Scientist: The target is pyridoxamine 5'-phosphate oxidase from Leeia, possibly a single domain of it.
Target sequence: MPTPFYDDLNATLDAAWRLLQQGVPDIRVPAHVPTLATVGLDGKPKLRSIILRALDIKQRVLTLHTDSRSSKLEEIRQNPAVSLHVYDAAQKIQLQLSGQASLHLDDAQADAGWRASRMLSRRTYLVHPGPGKPLDEPGNGLPQALAFRAPSSTESEQGRAHFALLQVQIETLDWLYLAHYSQRRAQFHWTPEGKLQSRWLVP
Starting binder, a 75-residue minibinder: SDDDLFNPNFFQDFLDVIEDYSQEHGKMITVKELAKKMGISVEDVKRALRELIKYFGVDELEAYLREYLQAILDQ

Modelled complex:
Amino acid sequence: MPTPFYDDLNATLDAAWRLLQQGVPDIRVPAHVPTLATVGLDGKPKLRSIILRALDIKQRVLTLHTDSRSSKLEEIRQNPAVSLHVYDAAQKIQLQLSGQASLHLDDAQADAGWRASRMLSRRTYLVHPGPGKPLDEPGNGLPQALAFRAPSSTESEQGRAHFALLQVQIETLDWLYLAHYSQRRAQFHWTPEGKLQSRWLVP
Amino acid sequence: SDDDLFNPNFFQDFLDVIEDYSQEHGKMITVKELAKKMGISVEDVKRALRELIKYFGVDELEAYLREYLQAILDQ
């Protein structure tokens, strides 16, 4: 049985970051697909799964992708406060991260994210009329010519305007460990100046 | 072992081969051709596709990739 390191706040924070970092390359790790919460235009909570594309631990920045036509883009534009939630059942760890999202559409960061995306992934941005738009019949909006092939690089560029990159600057990380014989909770908060404040909480 | 086969590098290579084939030939790769290019059995290709399909497509962007992978498997 591994010795728990969950008696040291700094070690706990390091483990939380590593759990998230493991989710970047590995689709089977639950941290690969956090739930993103936004404040809707109606003021109500909105939730969806989203893929964790990159993590910069030193800067506390998570990178996500979305379609610029989706409702979450306008929600974040109006209110950049977001949260991400992950539950890793194998490790029995729940993470809630809160912070501020920024939108990147036509800048170098968005260009880099686009260039790194596979043609099969870029195919999604060629869908018309776009996510959330009504259809008269069941369908997905994918051009028929692309049903059984990837777009060429040139064809894919027609979707570039629909690509958006999100960055989330984390302000708070809430860590909850739910093992059968042990429960722990810690909160990590960074001031605007970047100073870490950490504490144990009741689970 | 199965854990060694399904590491992140394998899935990266697997998806790269699928994409490269489409770019080169303008059509979807078959399971047999994918097995040949990856140097693994047809059954291992099918297992890899099922694994990806199981975990992909939980957001609006990846659902289209999951459909593509399903179409390969259904050939």
The structures here are computed models, and every effect on binding is an estimate drawn from them that no experiment has yet tested.

Scientist: How does the Asp59Leu variant stack up against the starting design, our first incumbent, on predicted binding?

Colleague: Behind it, by prediction, so the incumbent stays. Asp59 lies in the loop before the binder's last helix, against the target's Ser49, Ile50 and Ile51. Leu59 keeps those contacts and adds Val33. Nearby, though, Val58 loses Val33 and Leu61 loses Thr124, while Gln23, on the first helix, lets go of Met119. My inference is that one more greasy contact doesn't repay those losses.

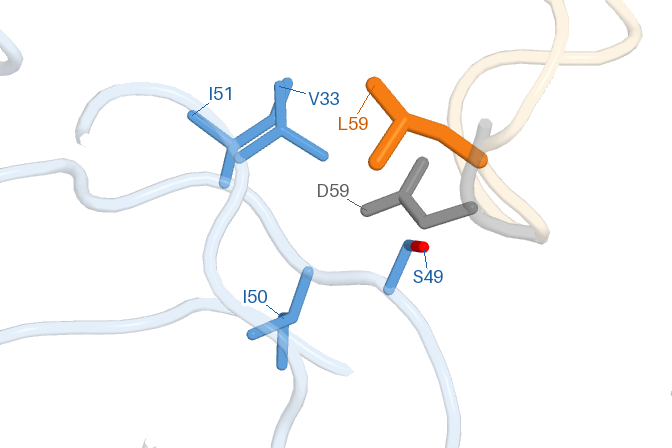
Close-up of Asp59Leu, old side chain gray, new one orange, with target residues Val33, Ser49, Ile50 and Ile51 in blue. In every panel, a dashed line is a polar contact in that particular model; the text goes by what most predictions agree on, which may be fewer bonds.

Scientist: Which direction does binding move with Phe6Trp + Leu15Gln + Glu60Leu + Glu67Ser?

Colleague: Downward, and by a large predicted margin; the incumbent stays. Trp6, near the start of the chain, gains a backbone hydrogen bond to the target's Arg28, and Gln15 still packs on Arg118 as Leu15 did. But Leu60 cannot keep Glu60's salt bridge with Lys72, and Ser67 drops Glu67's hydrogen bond to Asn140. Elsewhere, Met28 loses its backbone-to-backbone hydrogen bond with Phe148. The polar losses together probably outweigh the one gain, but no single mutation can be blamed.

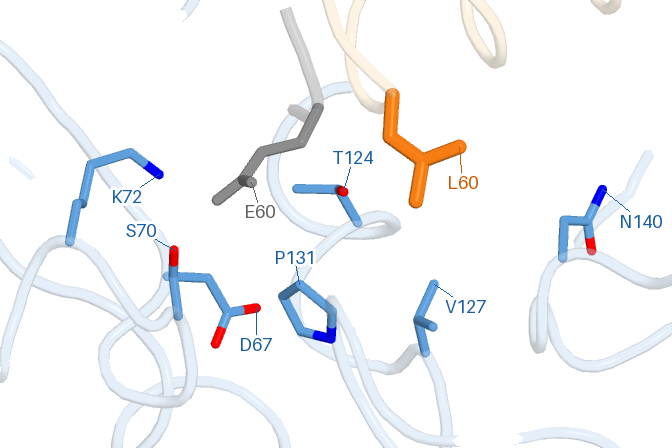
Close-up of Glu60Leu with target residues Asp67, Ser70, Lys72, Thr124, Val127, Pro131 and Asn140.

Scientist: Should the Glu19Asp variant be considered a downgrade from the incumbent?

Colleague: No, a predicted upgrade, and it becomes the new incumbent. Residue 19 is on the first helix. Glu19 packs on the target's Arg118 and Met119, and its side chain hydrogen-bonds to the backbone of Met119 and Leu120. Asp19 keeps all of that and also packs on Leu120. Both are acids, so the likely difference is length: the shorter one seems to fit this spot better. As the only mutation, it earns the credit.

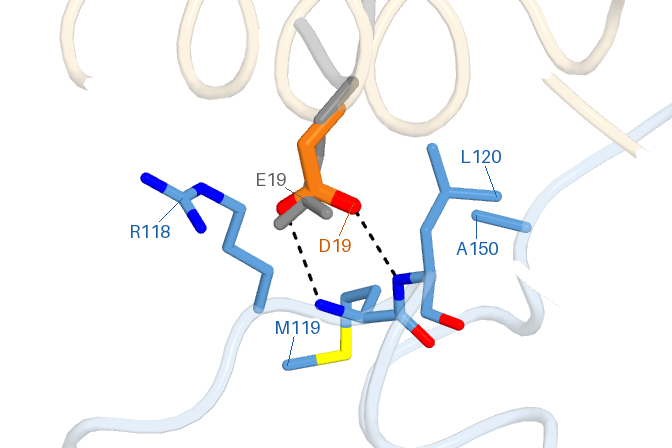
Close-up of Glu19Asp with target residues Arg118, Met119, Leu120 and Ala150.

Scientist: Is the interaction with the target likely to be reinforced by Pro8Glu + Glu51Trp + Tyr55Asp + Leu65Asp?

Colleague: No, likely undermined, and heavily; the incumbent stays. The model can't settle on a reliable placement for this variant, so only the old contacts can be read. Pro8 packs on the target's Pro25 and Asp26, Glu51 on Arg28, Tyr55 on Ile27 and Arg28, and Leu65, on the last helix, on Leu120. One plausible problem is acid placed against greasy residues: Asp55 would face Ile27 and Asp65 would face Leu120. The four mutations can't be separated.

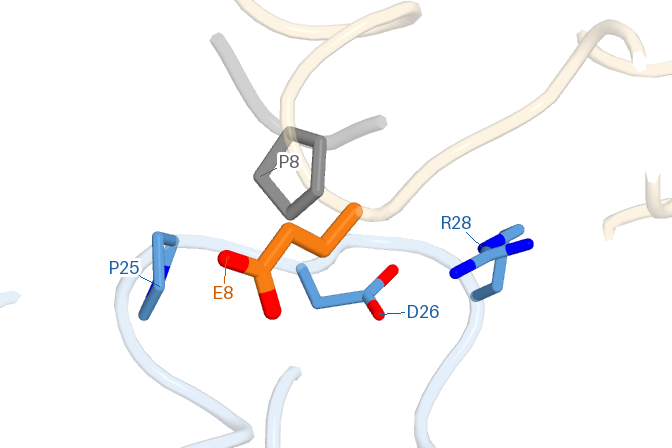
Close-up of Pro8Glu with target residues Pro25, Asp26 and Arg28.

Scientist: What is your best estimate: does Arg50Gln + Glu51Ile + Glu60Gly + Ala71Lys strengthen, weaken or preserve binding?

Colleague: Strengthens it, by this estimate, and all four mutations carry forward in a new incumbent. Residue 50 touches nothing steadily before or after. Ile51 only grazes Ile27 and Arg28, where Glu51 packed on Arg28. Gly60 gives up the salt bridge with Lys72 and the packing on Pro131. On the last helix, Lys71 still packs on Phe148 as Ala71 did, and its side chain adds a hydrogen bond to the backbone of Ala147, despite sitting near the like-charged Arg123. Glu67 swaps its hydrogen bond to Asn140 for a salt bridge with Arg123. The gains on that helix may be what pays, but the mutations arrived together.

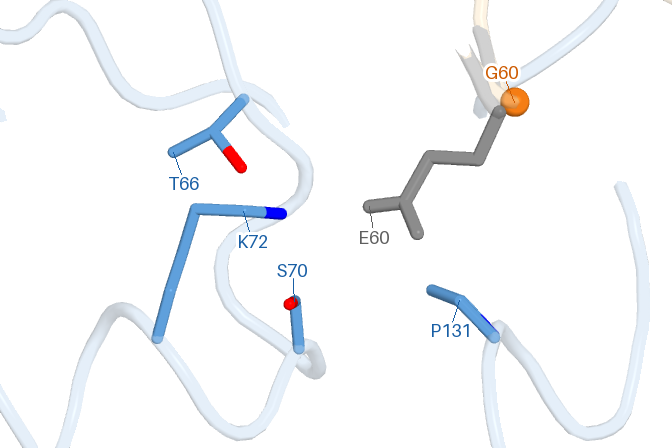
Close-up of Glu60Gly with target residues Thr66, Ser70, Lys72 and Pro131.

Scientist: Should Pro8Ile + Phe11Glu + Gly26Trp + Tyr68Ile go into the affinity-maturation round?

Colleague: No; it is predicted to undermine binding badly, and the incumbent stays. Again there is no trustworthy pose to read. In the incumbent, Pro8 packs on Pro25 and Asp26, Phe11 brushes Arg28, and Gly26, in a loop, brushes Arg149. Tyr68 does much more, packing on Leu120, Arg123, Phe148 and Arg149. One possible culprit is size at residue 26, where the smallest side chain gives way to the largest, but nothing isolates it.

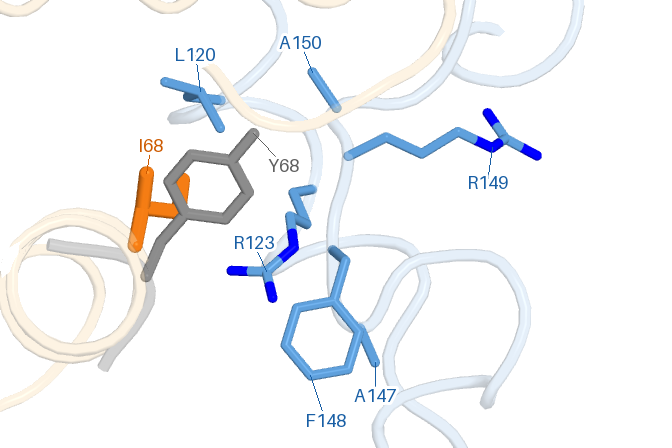
Close-up of Tyr68Ile, laid onto the earlier design's pose, with target residues Leu120, Arg123, Ala147, Phe148, Arg149 and Ala150.

Scientist: How does the Phe11Lys + Lys27Ile + Glu67Lys + Lys71Ser variant stack up against the incumbent?

Colleague: Far behind it, by prediction, so no change. The model is unsure where this binder sits. Phe11 lies near the target's Arg28, and Glu67 forms a salt bridge with Arg123, so both new lysines would face an arginine. Like charges repel, which is my best guess at the trouble. Lys27 only skims Phe148 and Arg149, while Ser71 is too short to replace all that Lys71 does at Ala147 and Phe148.

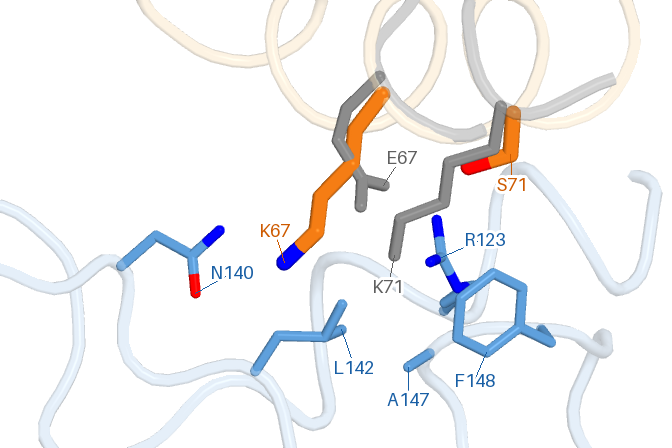
Close-up of Glu67Lys and Lys71Ser, laid onto the earlier design's pose, with target residues Arg123, Asn140, Leu142, Ala147 and Phe148.

Scientist: Which direction does binding move with Pro8Arg + Phe11Gln + Asp19Tyr + Glu67Thr?

Colleague: Sharply downward, by prediction; the incumbent stays. With no dependable pose, I can only describe what is at stake: Pro8's packing on Pro25 and Asp26, Phe11's light touch on Arg28, Glu67's salt bridge with Arg123, and Asp19's contacts with Arg118, Met119 and Leu120. Tyr19 would put a bulky, uncharged ring where a small acid sits beside an arginine, a plausible but unproven cause.

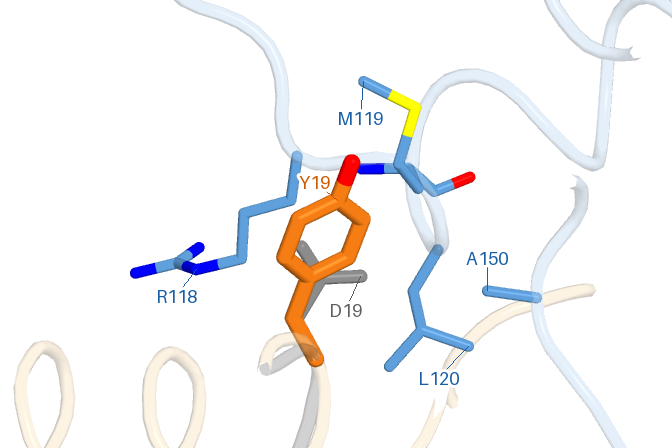
Close-up of Asp19Tyr, laid onto the earlier design's pose, with target residues Arg118, Met119, Leu120 and Ala150.

Scientist: Would the Phe6Ile + Phe11Gln + Asp19Gln + Ile51Val variant be a downgrade from the incumbent?

Colleague: Yes, a large predicted downgrade, and it is dropped. The pose is uncertain here too. Phe6 holds Arg28 through a backbone hydrogen bond, while Phe11 and Ile51 make only light contact around Arg28. Asp19 is the busiest of the four. Gln19 is polar but longer and uncharged, so it may suit the place beside Arg118 less well. That remains an inference from a mixed set.

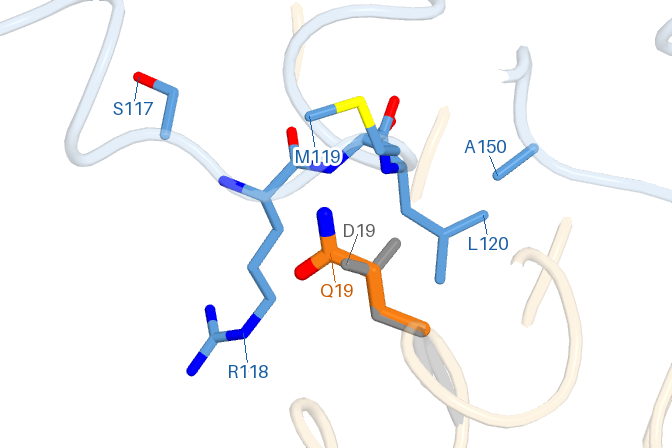
Close-up of Asp19Gln, laid onto the earlier design's pose, with target residues Ser117, Arg118, Met119, Leu120 and Ala150.

Scientist: Is the interaction likely to be reinforced by Pro8Ala + Ser22Ala + Leu61Glu + Glu67Asp?

Colleague: No, likely left as is, so the incumbent stays. Ala8 keeps Pro25 but loses Asp26. Ala22 gives up Ser22's side-chain hydrogen bond to the backbone of Ala150 and packs on Leu120 instead. Asp67 has no steady contact, so the Arg123 salt bridge goes. Leu61, on the last helix, packs on His65, Thr66, Thr124 and Tyr125; Glu61 trades part of that for a salt bridge with Arg53 and hydrogen bonds to His65 and Tyr125. Glu62 then leaves Arg53 for His32. The new polar contacts probably offset the losses.

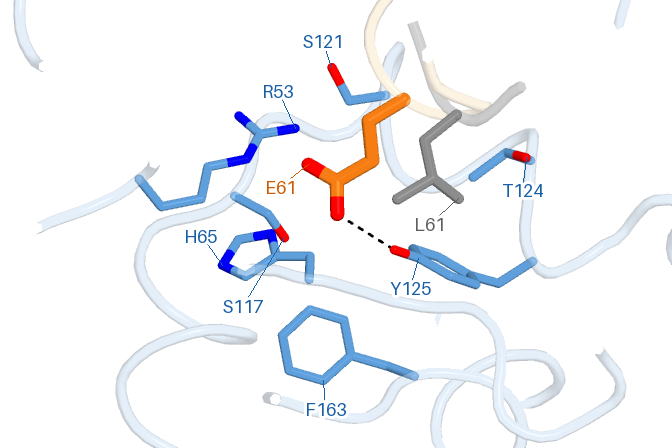
Close-up of Leu61Glu with target residues Arg53, His65, Ser117, Ser121, Thr124, Tyr125 and Phe163.

Scientist: Does Tyr55Leu + Tyr64Lys + Glu67Tyr + Tyr68Asp strengthen, weaken or preserve binding?

Colleague: Weakens it greatly, by this estimate; the incumbent stays. Leu55 still packs on Ile27 and Arg28. Tyr64, on the last helix, has a backbone hydrogen bond to Arg123, a side-chain one to the backbone of Asn140, and packing on Thr124, Val127, Asn140 and Leu142. Lys64 retains only the packing on Asn140 and Leu142. Asp68 gains a salt bridge with Arg123 but keeps just Phe148 of Tyr68's packing, and Tyr67 barely reaches Ala147. Met28 also loses its backbone bond with Phe148. Trading broad aromatic side chains for charged ones probably costs more than one salt bridge returns.

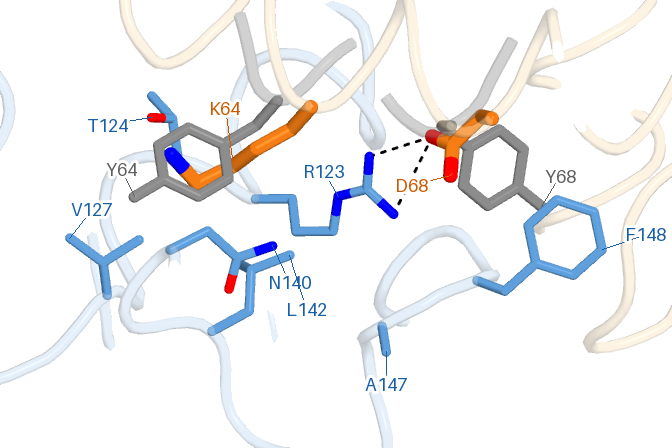
Close-up of Tyr64Lys and Tyr68Asp with target residues Arg123, Thr124, Val127, Asn140, Leu142, Ala147 and Phe148.

Scientist: Should Asp16Glu + Ile18His + Asp19Ser + Tyr64Phe go into the affinity-maturation round?

Colleague: No; the prediction is a severe loss of binding, and the incumbent stays. The pose can't be relied on. Three of the mutations are on the first helix, where Asp16 forms a salt bridge with Arg118, Ile18 packs on Leu120, and Asp19 contacts Arg118 through Leu120. Phe64 would lack the hydroxyl of Tyr64. Ser19 removes a negative charge beside Arg118, which may hurt, though the set doesn't isolate it.

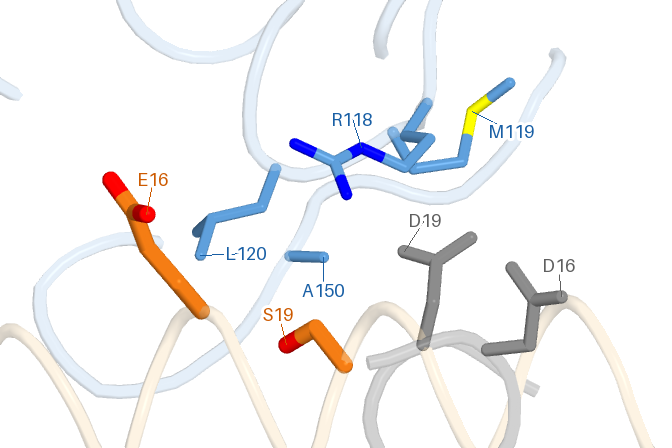
Close-up of Asp19Ser and Asp16Glu with target residues Arg118, Met119, Leu120 and Ala150.

Scientist: How does the Val58Ala + Glu62Leu + Tyr64Arg + Tyr68Trp variant stack up against the incumbent?

Colleague: Far behind it, by prediction; no change. Several contacts survive. Ala58 still packs on Val33 and adds a backbone hydrogen bond to Ser49, Arg64 keeps much of Tyr64's packing, and Trp68 covers everything Tyr68 did plus Ala150. But Leu62 cannot form Glu62's salt bridge with Arg53, Arg64 loses the backbone bond to Arg123, and Met28 loses Phe148 altogether. Leaving Arg53 without an acidic partner is one likely cost.

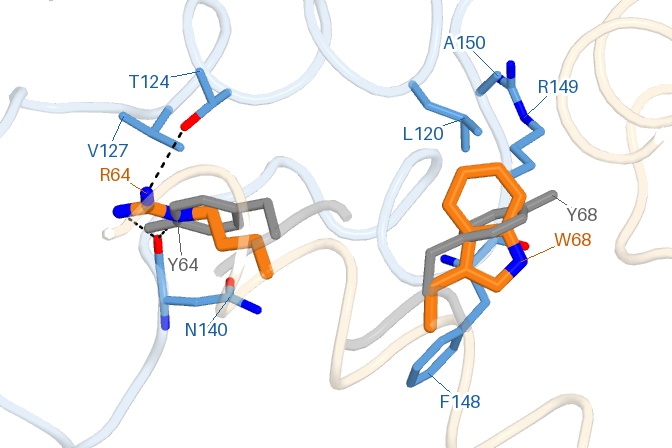
Close-up of Tyr64Arg and Tyr68Trp with target residues Leu120, Thr124, Val127, Asn140, Phe148, Arg149 and Ala150.

Scientist: Which direction does binding move with Gln12Asn + Gln23Met + Leu61Glu + Glu67Gln?

Colleague: Nowhere, by prediction; it stays flat, and the incumbent remains. Asn12 keeps the backbone hydrogen bond to Arg118 but loses the side-chain one. Met23 still packs on Met119 without Gln23's hydrogen bond to the backbone of Pro151. Gln67 only grazes Asn140. Glu61 again pairs with Arg53 and hydrogen-bonds to His65 and Tyr125, as Glu62 shifts to His32. Once more, new polar contacts seem to balance what is lost.

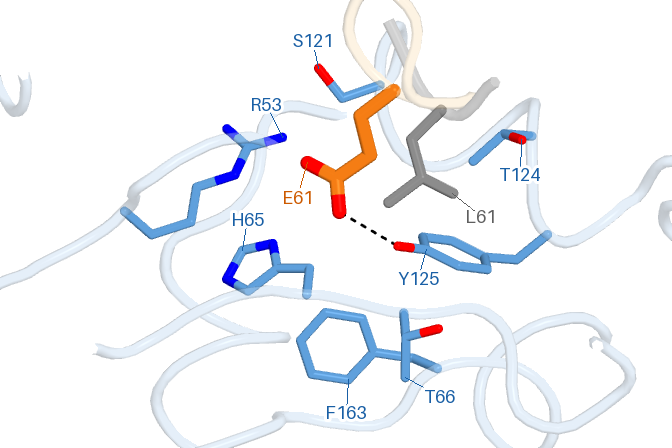
Close-up of Leu61Glu with target residues Arg53, His65, Thr66, Ser121, Thr124, Tyr125 and Phe163.

Scientist: Is the Leu52Ile + Tyr55Glu + Glu67Asp + Tyr68Val variant a downgrade from the incumbent?

Colleague: Yes, a large one by prediction, so it is set aside. Ile52 packs more firmly on Ile27, and Glu55 still packs on Ile27 and Arg28. Asp67 swaps the Arg123 salt bridge for packing on Phe148. Val68 keeps Arg123, Phe148 and Arg149 but loses Leu120, and Met28's backbone bond with Phe148 goes as well. Valine is much smaller than tyrosine, so thinner cover there is a reasonable suspect.

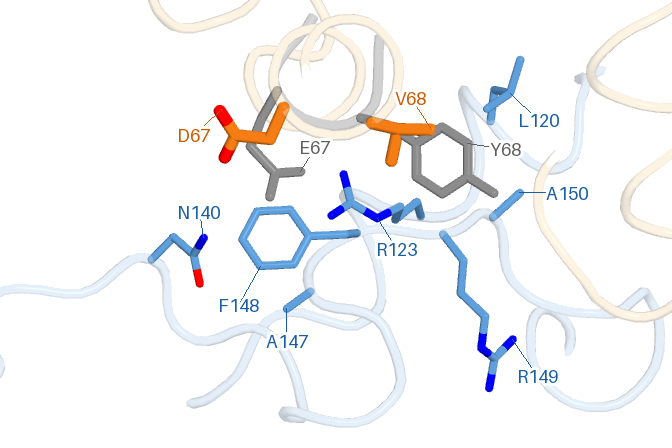
Close-up of Tyr68Val and Glu67Asp with target residues Leu120, Arg123, Asn140, Ala147, Phe148, Arg149 and Ala150.

Scientist: Is binding likely to be reinforced by Phe6Asp + Ser22Val + Tyr55Val + Tyr68Phe?

Colleague: No, likely undermined, and strongly; the incumbent stays. Asp6 does gain a salt bridge with Arg28. Val22 packs on Ala150 but loses the hydrogen bond to its backbone, Val55 keeps Ile27 but not Arg28, and Phe68 keeps all of Tyr68's packing except Arg123. Pro8 loses Pro25, and Met28 again loses its backbone bond with Phe148. The smaller Val55 may leave Arg28 less covered, but these contacts don't fully explain so large a drop.

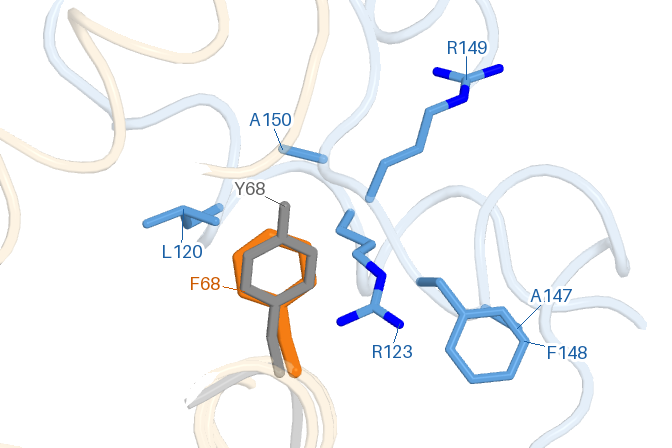
Close-up of Tyr68Phe with target residues Leu120, Arg123, Ala147, Phe148, Arg149 and Ala150.

Scientist: And Phe56Leu alone: does it strengthen, weaken or preserve binding?

Colleague: Preserves it, by this estimate, so the incumbent stays. Phe56, in the loop after the third helix, packs on the target's Ile27, and Leu56 barely reaches it. Since the prediction hardly moves, that aromatic contact is probably a minor one.

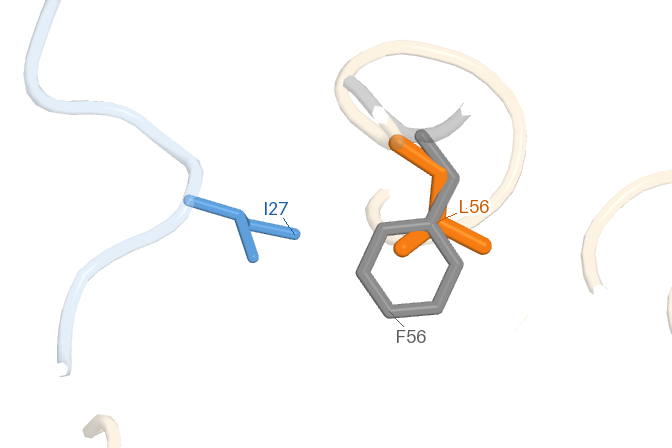
Close-up of Phe56Leu with target residue Ile27.

Scientist: Which design finishes as the overall best?

Colleague: The starting design with Glu19Asp + Arg50Gln + Glu51Ile + Glu60Gly + Ala71Lys, predicted to bind better than the start.
Final sequence: SDDDLFNPNFFQDFLDVIDDYSQEHGKMITVKELAKKMGISVEDVKRALQILIKYFGVDGLEAYLREYLQKILDQ

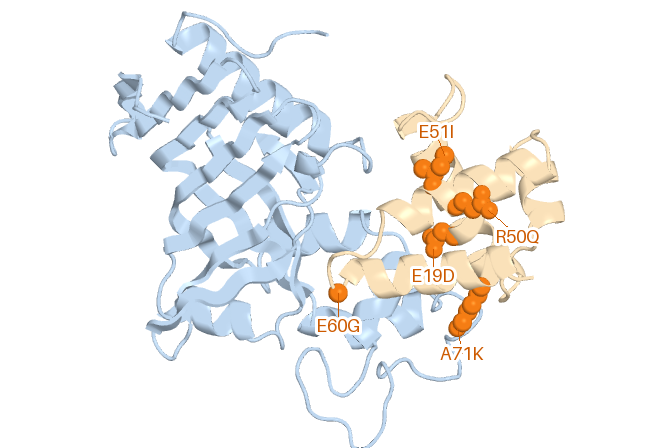
The whole final complex, target pale blue and binder pale orange, with the side chains that differ from the start as orange spheres.

Scientist: So what does this target want from a binder?

Colleague: On the first helix, the predictions favor a short acid at 19, beside Arg118, Met119 and Leu120. Asp beats Glu there in a clean comparison, while Tyr, Gln and Ser appear only in sets that fail. Asp16, paired with Arg118, is best left alone.

On the last helix, they favor keeping Tyr64 and Tyr68, which cover the stretch from Leu120 to Arg149. Every set that changes either one falls far behind, even with Phe or Trp at 68, though neither was tested alone. Lys71 belongs to a winning set, so it is worth keeping. An acid should stay within reach of Arg53, from position 62 or 61.

Tyr55, against Ile27 and Arg28, also looks worth keeping, with the same doubt about mixed sets. Asp59 should not become Leu. There is more freedom at 56, where Leu is tolerated, and at 61, where Glu sits in two sets that hold level.

Avoid adding positive charge opposite Arg28 or Arg123 without a compensating contact, and avoid putting acids against Ile27 or Leu120. Finally, watch Met28: in every variant with a readable pose and a large predicted loss, its backbone bond with Phe148 is gone. That is a correlation, not a proven cause, but it makes a useful warning sign.